# Side-chain swaps in an antibody Fv against VIN3-like protein 2

The target, from Arabidopsis thaliana VIN3-like protein 2: GGTESGLEHCVKIIRQLECSGHIDKNFAQDFLTWYSLRATSQEIRVVKDFIDTFIDDPMALAEQLIDTFDDRVSIKR

The starting Fv, numbered sequentially along each chain: VH: EVQLQQSGAELVRPGASVKLSCTASGFTFTDSAMHWVKQRPEQGLEWIGRIKPRSGRTEYDPSFQGKATITADTSSNTAYLELSSLTSEDTAVYYCTRDGPAFPRGLDYWGQGTSVTVSS VL: DIQMTQSPASLSASVGETVTITCRASGNVNKLLAWYQQKQGKSPQLLVYNAKYLFDGVPSRFSGSGSGTQYSLKINSLQPEDFGSYYCQHINKPPLWTFGGGTKLEVK

This is the structural model for those sequences.
Amino acid sequence: GGTESGLEHCVKIIRQLECSGHIDKNFAQDFLTWYSLRATSQEIRVVKDFIDTFIDDPMALAEQLIDTFDDRVSIKR
Amino acid sequence: EVQLQQSGAELVRPGASVKLSCTASGFTFTDSAMHWVKQRPEQGLEWIGRIKPRSGRTEYDPSFQGKATITADTSSNTAYLELSSLTSEDTAVYYCTRDGPAFPRGLDYWGQGTSVTVSS
Amino acid sequence: DIQMTQSPASLSASVGETVTITCRASGNVNKLLAWYQQKQGKSPQLLVYNAKYLFDGVPSRFSGSGSGTQYSLKINSLQPEDFGSYYCQHINKPPLWTFGGGTKLEVK
């Protein structure tokens, strides 16, 4: 449905960052696991707005995602 | 409920060092970053730095390089701020605060603050 | 380096008035901007994150807006508990976090 397009769009962008080498495979997997399984509806909206803000700057997007999640998300343990 | 409990007020002499503590409860300590913020009397907020407790990685504002050392002990859920070579400019309230485990990007919970007074 | 200019530095207003506080950055901060309230003698409290989202428990009379280099916090119909100091904060470049200079909101 319409709500799936927002979630799918963001997953696509994260996969593109991985494919282009801006984020590594393990980080992308940990982020997508959190985003798909644990993020609240509000967190999903905030992440979408955030990704759309940086859509034209994949390096800056990657830096912000890494700063936010690297060394912090318990799903890596 | 999230709580950050800070150590008590310090009265210290110039040239000494002090180590402040901030004990966290109500969340997974290693899923967040802990920040320290300085506020001198009648002044604004100054960001000192942060630690990511899982890795121990720290970042500092350049103006606090060599003045502040931030550490964390994951077994006690406690972050520390050590201030060295104290001067009157270090007289301030020091807050610990949490950068949440994911989004949003903001300092969502704050300790009560620790007053440090440097006097001769 | 991105400099922050928060204005006004102080503001007097009466209960029931609407006030706006602004933060201007010397470069684009990409809506990564938070607002904090600090009442006299108390710790700061998060009001707004990512420019426009209210933190849990924050009354709807508060609103944040802005993009690029210019951001505002608006307080509709001031209540007695709203007086105190307000600070913006942004990530200048990861991992650095930078506060604005603050605005003291006083009762007229």

All structures and outcomes here were computed from predicted complexes, not measured.

## Round 1: proline in place of heavy-chain Ala33, arginine in place of heavy-chain Lys52

The predicted grip of this variant on the target tightened. Heavy-chain Pro33, in CDR-H1, rested against target Arg72, which alanine had only grazed. In CDR-H2, Arg52 kept lysine's hydrogen bonds to the backbone of target Asp67 and Asp70 and added a salt bridge to Asp67. Either gain could have helped, and both swaps entered the baseline.

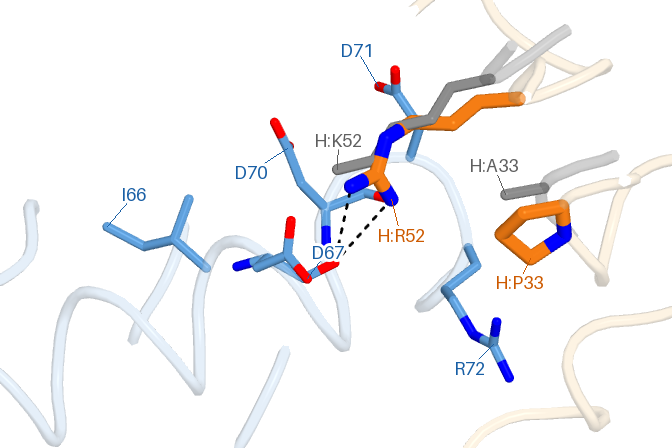
Heavy-chain Arg52 and Pro33 near target Asp67, Asp70, Asp71 and Arg72, with old side chains gray, new ones orange and target residues blue. These views use one predicted model apiece and draw its polar contacts as dashes; the text follows the consensus of the predictions, so the two can differ.

## Round 2: asparagine in place of heavy-chain Arg54, tryptophan in place of light-chain Asn30

These substitutions were about neutral for predicted affinity and were not kept. Light-chain Trp30, in CDR-L1, lay against target Thr53 and Phe54 just as asparagine had, so the large ring found no new partner. Heavy-chain position 54 stayed at the fringe of the interface.

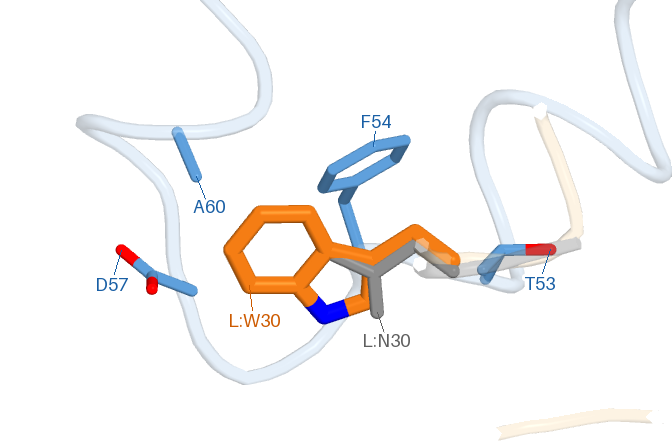
Tryptophan in place of light-chain Asn30, beside target Thr53 and Phe54.

## Round 3: lysine in place of heavy-chain Arg52, alanine in place of heavy-chain Pro101

Swapping these in left an equally good predicted binder, and the baseline stood. Heavy-chain Lys52 gave up the hydrogen bond to target Asp70's backbone but formed salt bridges with Asp67 and Asp70, suggesting that either basic residue suits this acidic patch. The backbone of Ala101, in CDR-H3, hydrogen-bonded to target Arg72, which proline had only brushed.

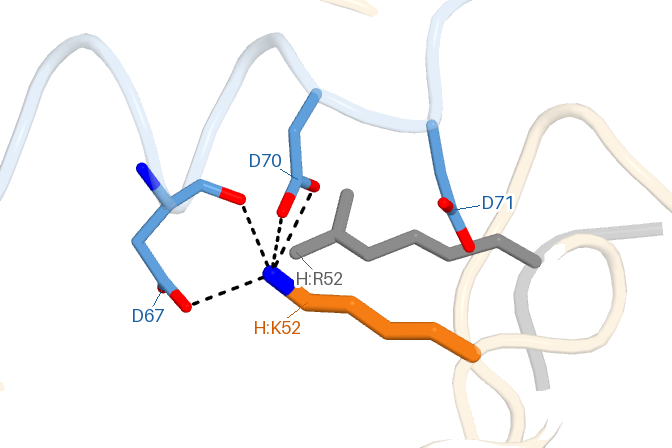
Lysine in place of heavy-chain Arg52, with target Asp67, Asp70 and Asp71.

## Round 4: alanine in place of heavy-chain Thr30, arginine in place of light-chain Asn30

This form was predicted to grip the target more tightly and became the baseline. Light-chain Arg30 kept asparagine's contact with target Phe54, hydrogen-bonded to the backbone of Thr53 and reached Asp56 for a salt bridge. Heavy-chain position 30 hardly met the target before or after. The arginine is therefore the likelier cause, though it was not tested alone.

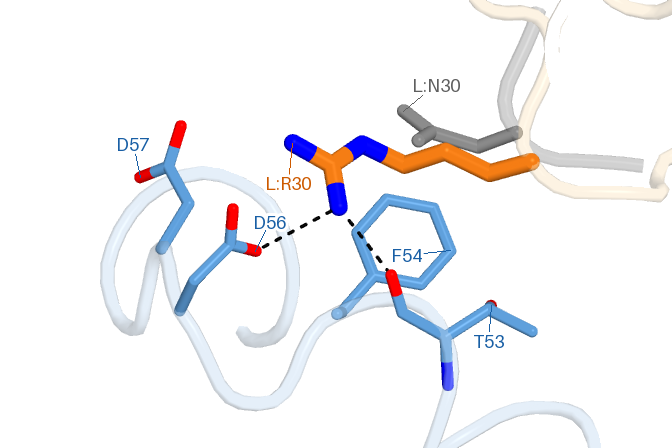
Arginine in place of light-chain Asn30, near target Thr53, Phe54 and Asp56.

## Round 5: serine in place of heavy-chain Arg105, leucine in place of light-chain Tyr53

When these swaps were introduced, the predicted complex was far weaker, and they were dropped. The variant could not be placed reliably, leaving only the old contacts as clues. Heavy-chain Arg105 had formed a salt bridge with target Asp67 and a hydrogen bond with Thr68, while light-chain Tyr53 had hydrogen-bonded to target Asp49. Serine lacks the charge and reach, and leucine lacks the hydroxyl.

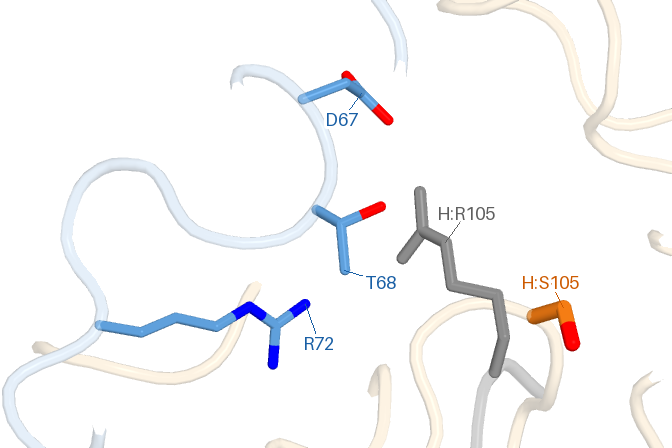
Serine in place of heavy-chain Arg105, overlaid on the baseline's pose near target Asp67, Thr68 and Arg72.

## Round 6: isoleucine in place of heavy-chain Asp31, lysine in place of heavy-chain Arg50

Next to the baseline, this variant was predicted to bind worse and was set aside. Heavy-chain Ile31 traded contact with target Val73 for Asp71 and Ile75, and Lys50 preserved the salt bridge to target Asp67. However, heavy-chain Glu59 now sat near that same aspartate, and heavy-chain Arg52 lost its bond to target Asp70's backbone. Charge repulsion may have contributed.

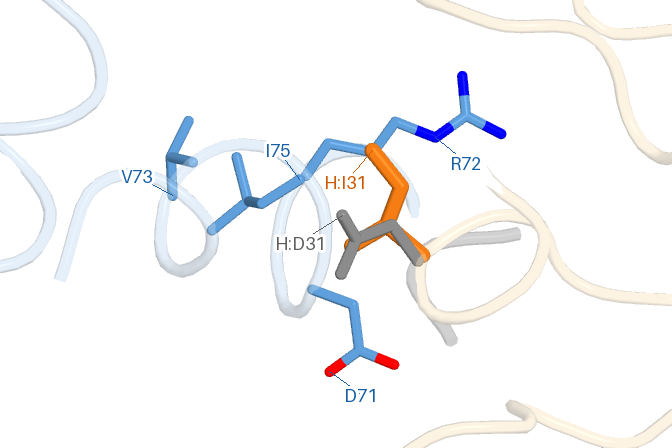
Isoleucine in place of heavy-chain Asp31, near target Asp71, Val73 and Ile75.

## Round 7: phenylalanine in place of light-chain Arg30, arginine in place of light-chain Asn50

The modelled grip loosened sharply, with no trustworthy pose, and the baseline stayed. Phenylalanine cannot reproduce the bonds from light-chain Arg30 to target Thr53 and Asp56. Light-chain Asn50 had leaned on target Val46, a nonpolar spot that may not accommodate a long, charged side chain.

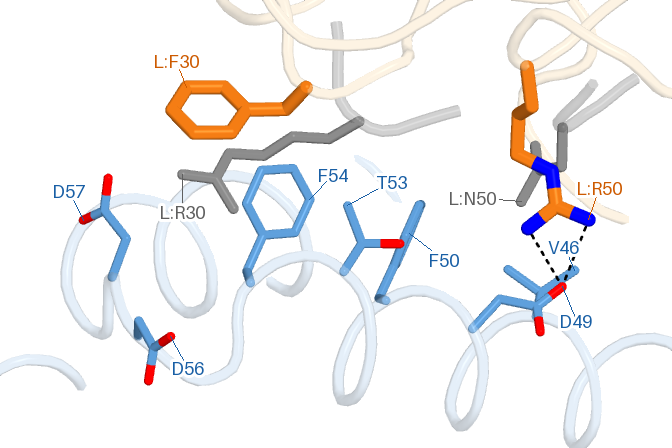
Light-chain Phe30 and Arg50, with target Val46, Thr53, Phe54 and Asp56.

## Round 8: glycine in place of heavy-chain Pro33, leucine in place of light-chain Tyr49

These substitutions reduced predicted affinity and were discarded. Heavy-chain Pro33 had touched target Arg72, and the light-chain framework residue Tyr49 had hydrogen-bonded to target Gln42 while resting on Val46. Neither smaller replacement kept a lasting contact, which plausibly explains the decline.

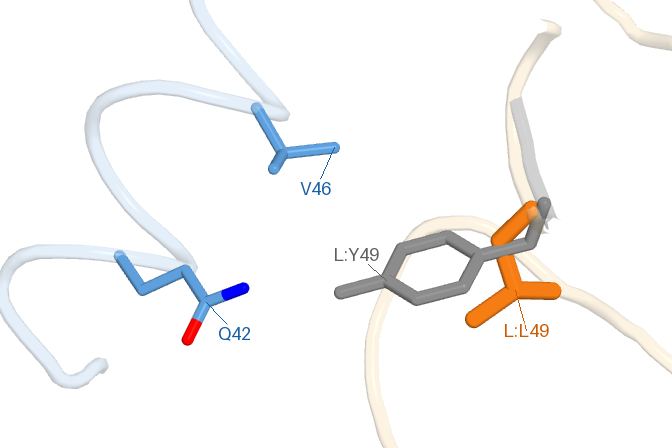
Leucine in place of light-chain Tyr49, with target Gln42 and Val46.

## Round 9: lysine in place of light-chain Arg30, phenylalanine in place of light-chain Lys93

Swapping these in left a weaker predicted binder, so neither was kept. Light-chain Lys30 lay along target Thr53 and Phe54 but lost both the backbone hydrogen bond and the Asp56 salt bridge. Positive charge alone apparently could not stand in for arginine's branched tip. In CDR-L3, Phe93 gained contact with target Asp67, while neighbouring Pro94 lost its hold on target Gln64 and Asp67.

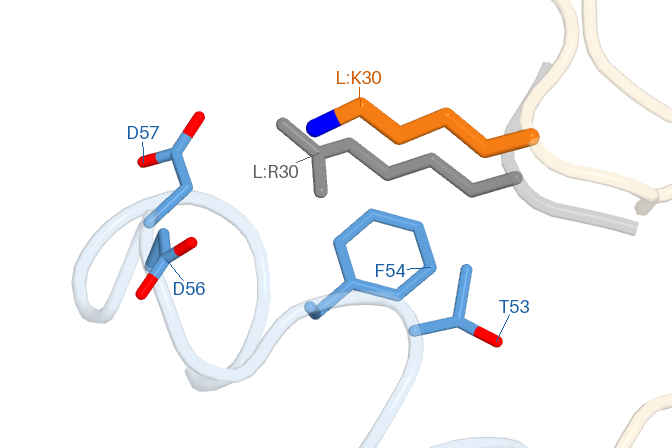
Lysine in place of light-chain Arg30, near target Thr53, Phe54 and Asp56.

## Round 10: glutamate in place of heavy-chain Pro101, tyrosine in place of light-chain Leu32

This form was predicted to grip far less tightly and was dropped. No dependable pose emerged. Light-chain Leu32 had nestled among target Phe50, Phe54 and Gln64, where tyrosine may be too bulky. Heavy-chain Pro101 had only skimmed target Arg72, but glutamate might have disturbed CDR-H3 or been repelled by the acidic surface.

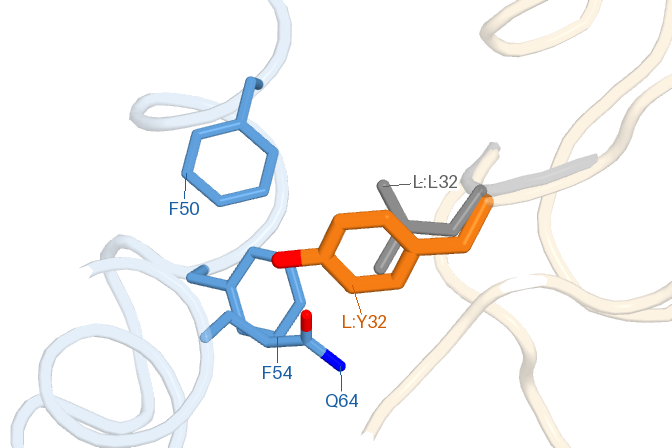
Tyrosine in place of light-chain Leu32, overlaid on the baseline's pose with target Phe50, Phe54 and Gln64.

## Round 11: lysine in place of light-chain Tyr53, leucine in place of light-chain Pro94

With these swaps, the predicted complex was much weaker, and the baseline held. Light-chain Lys53 lost tyrosine's contact with target Val46 and its hydrogen bond to Asp49, forming no salt bridge in return. Leu94 kept proline's contact with target Asp67 but not Gln64. The whole Fv shifted, and heavy-chain Asp31 and Pro33 lost their contacts too.

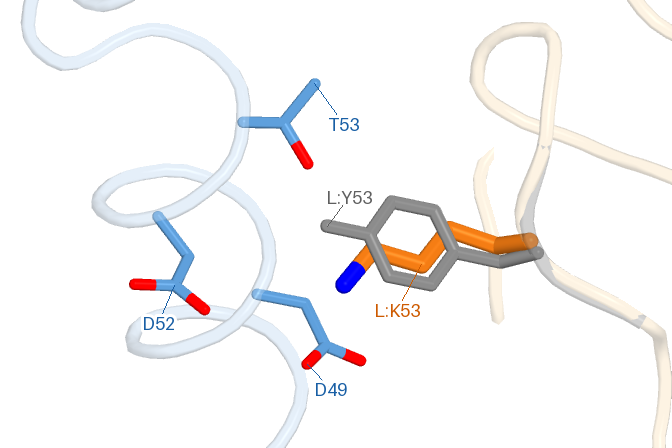
Lysine in place of light-chain Tyr53, with the baseline overlaid on the variant's pose near target Asp49, Asp52 and Thr53.

## Round 12: tyrosine in place of heavy-chain Arg52, aspartate in place of heavy-chain Gly100

Next to the baseline, this variant was predicted to bind far worse and was not kept. Its placement was uncertain. Heavy-chain Tyr52 removed the charge that had paired with target Asp67. The backbone of heavy-chain Gly100 had hydrogen-bonded to target Arg72, an approach that an added side chain might obstruct.

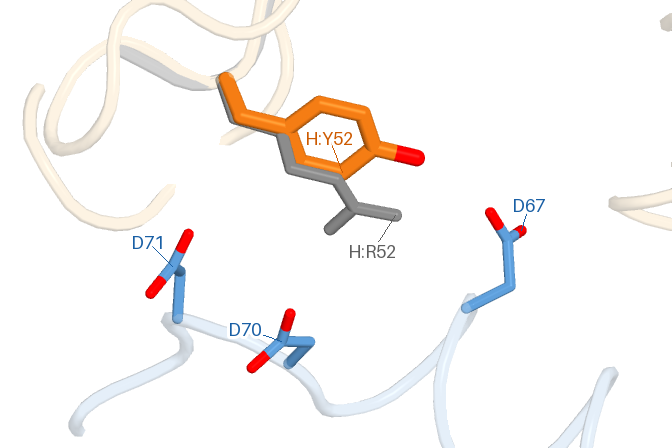
Tyrosine in place of heavy-chain Arg52, overlaid on the baseline's pose near target Asp67, Asp70 and Asp71.

## Round 13: lysine in place of heavy-chain Arg52, leucine in place of heavy-chain Pro104

The predicted grip tightened, and both swaps joined the baseline. Heavy-chain Lys52 kept the bonds to target Asp67 but lost the one to Asp70, and neither residue at position 104 made a lasting contact. Elsewhere, heavy-chain Asp31 and Ala102 replaced Pro33 and Asp99 against target Arg72, and Asp31 hydrogen-bonded to target Ser74. Since the pair containing Lys52 was neutral in round 3, leucine may have helped by reshaping CDR-H3, but the contacts do not settle this.

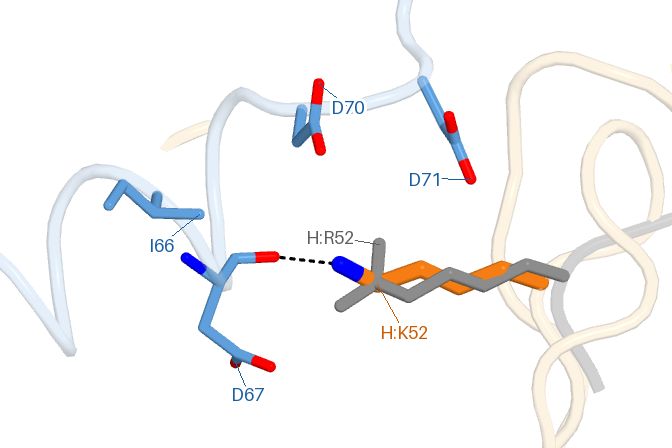
Lysine in place of heavy-chain Arg52, near target Ile66, Asp67, Asp70 and Asp71.

## Round 14: aspartate in place of light-chain Leu32, leucine in place of light-chain Asn92

These substitutions lowered predicted affinity and were set aside. Light-chain Asp32 largely withdrew from the target Phe50, Phe54 and Gln64 patch, whose aromatic rings offer a carboxylate little. Leu92 gained contact with target Phe54 and Gln64, but heavy-chain Phe103 lost its bond to target Thr68 and contact with Phe69, and heavy-chain Arg105 lost its salt bridge.

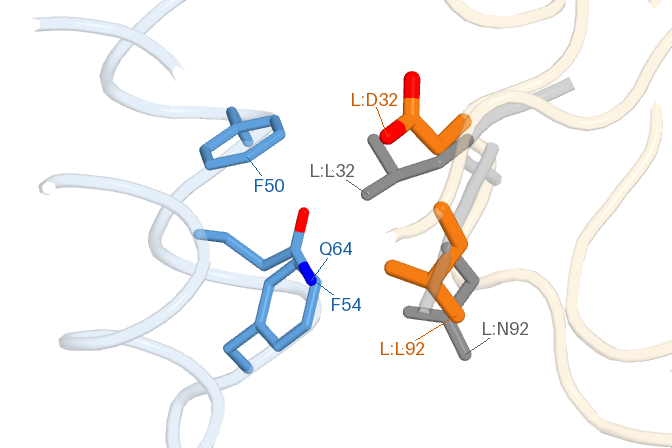
Light-chain Asp32 and Leu92, with target Phe50, Phe54 and Gln64.

## Round 15: tyrosine in place of heavy-chain Gly100, threonine in place of light-chain Lys31

Swapping these in gave a weaker predicted binder, leaving the baseline unchanged. Heavy-chain Tyr100 lost glycine's backbone bond to target Arg72, and heavy-chain Asp31 let go of target Arg72 and Ser74, perhaps through crowding. Light-chain Thr31, shorter than lysine, scarcely reached target Thr53.

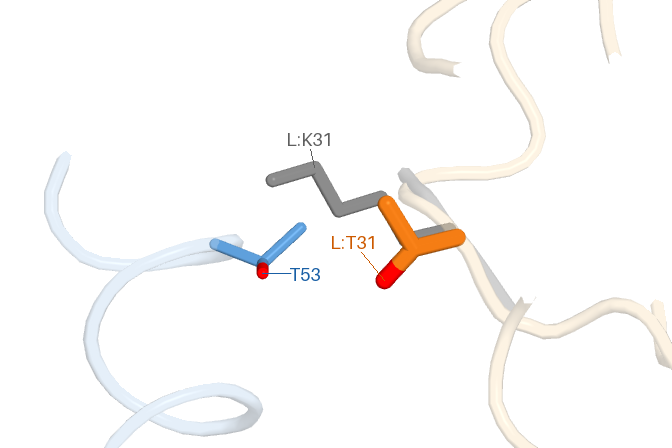
Threonine in place of light-chain Lys31, beside target Thr53.

## Round 16: lysine in place of heavy-chain Arg50, tyrosine in place of light-chain Arg30

This form was predicted to grip less tightly and was not kept. Light-chain Tyr30 still covered target Thr53 and Phe54, but exchanged arginine's backbone bond and Asp56 salt bridge for a hydrogen bond to Asp57, possibly a poor trade. Heavy-chain Lys50 again paired with target Asp67, while heavy-chain Lys52 lost that salt bridge.

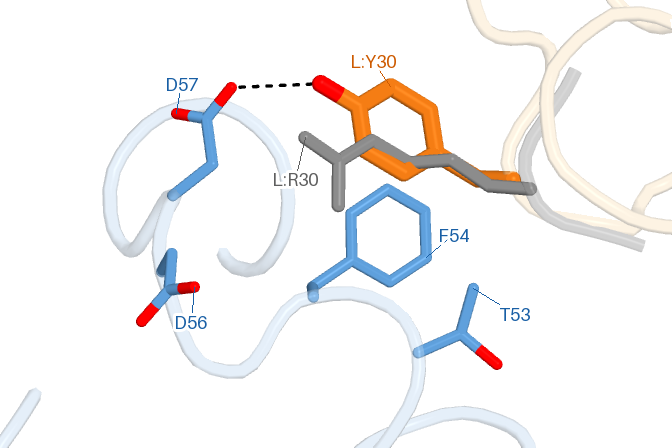
Tyrosine in place of light-chain Arg30, near target Thr53, Phe54, Asp56 and Asp57.

## The resulting design

The best design overall came from round 13: VH: EVQLQQSGAELVRPGASVKLSCTASGFTFADSPMHWVKQRPEQGLEWIGRIKPRSGRTEYDPSFQGKATITADTSSNTAYLELSSLTSEDTAVYYCTRDGPAFLRGLDYWGQGTSVTVSS VL: DIQMTQSPASLSASVGETVTITCRASGNVRKLLAWYQQKQGKSPQLLVYNAKYLFDGVPSRFSGSGSGTQYSLKINSLQPEDFGSYYCQHINKPPLWTFGGGTKLEVK

It differed from the start by heavy-chain Ala30, Pro33 and Leu104 and light-chain Arg30, with heavy-chain position 52 back at lysine. It was predicted to bind far better than the starting Fv, with moderate confidence in the modelled interface.

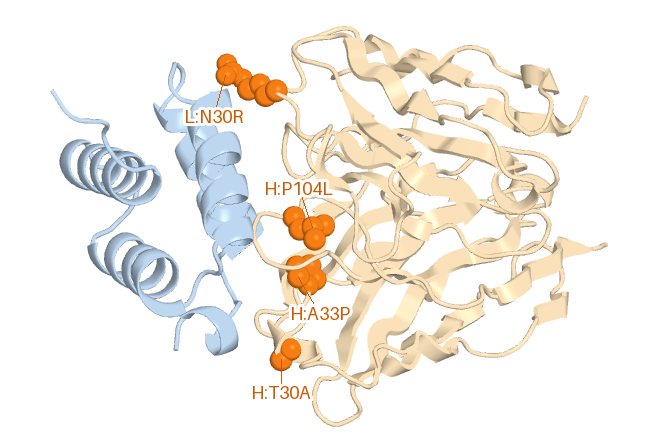
The final complex, with the target pale blue, the binder pale orange and side chains that differ from the start as orange spheres.

## What this target wants from a binder

The predictions favor a hydrophobic core flanked by charged and polar contacts. Heavy-chain Phe103, never swapped, sat among target Phe31, Trp34, Val47, Phe50, Leu65 and Phe69. Light-chain Leu32 covered target Phe50 and Phe54, where a medium-sized nonpolar side chain seems best.

Around that core, they favor basic residues facing the target's aspartates: heavy-chain Arg50, Arg105 and lysine or arginine at 52 for Asp67, light-chain Lys52 for Asp49, and light-chain Arg30 for Asp56. Light-chain Tyr49 and Tyr53 supplied hydrogen bonds to target Gln42 and Asp49. Heavy-chain Gly100 and Asp31 held the target's Arg72 to Ser74 stretch.

The predictions argue against replacing those tyrosines or light-chain Arg30, removing charge near target Asp67, adding a side chain at heavy-chain 100, or putting a bulky or acidic residue at light-chain 32. Because every swap came with a partner, each of these preferences remains an inference.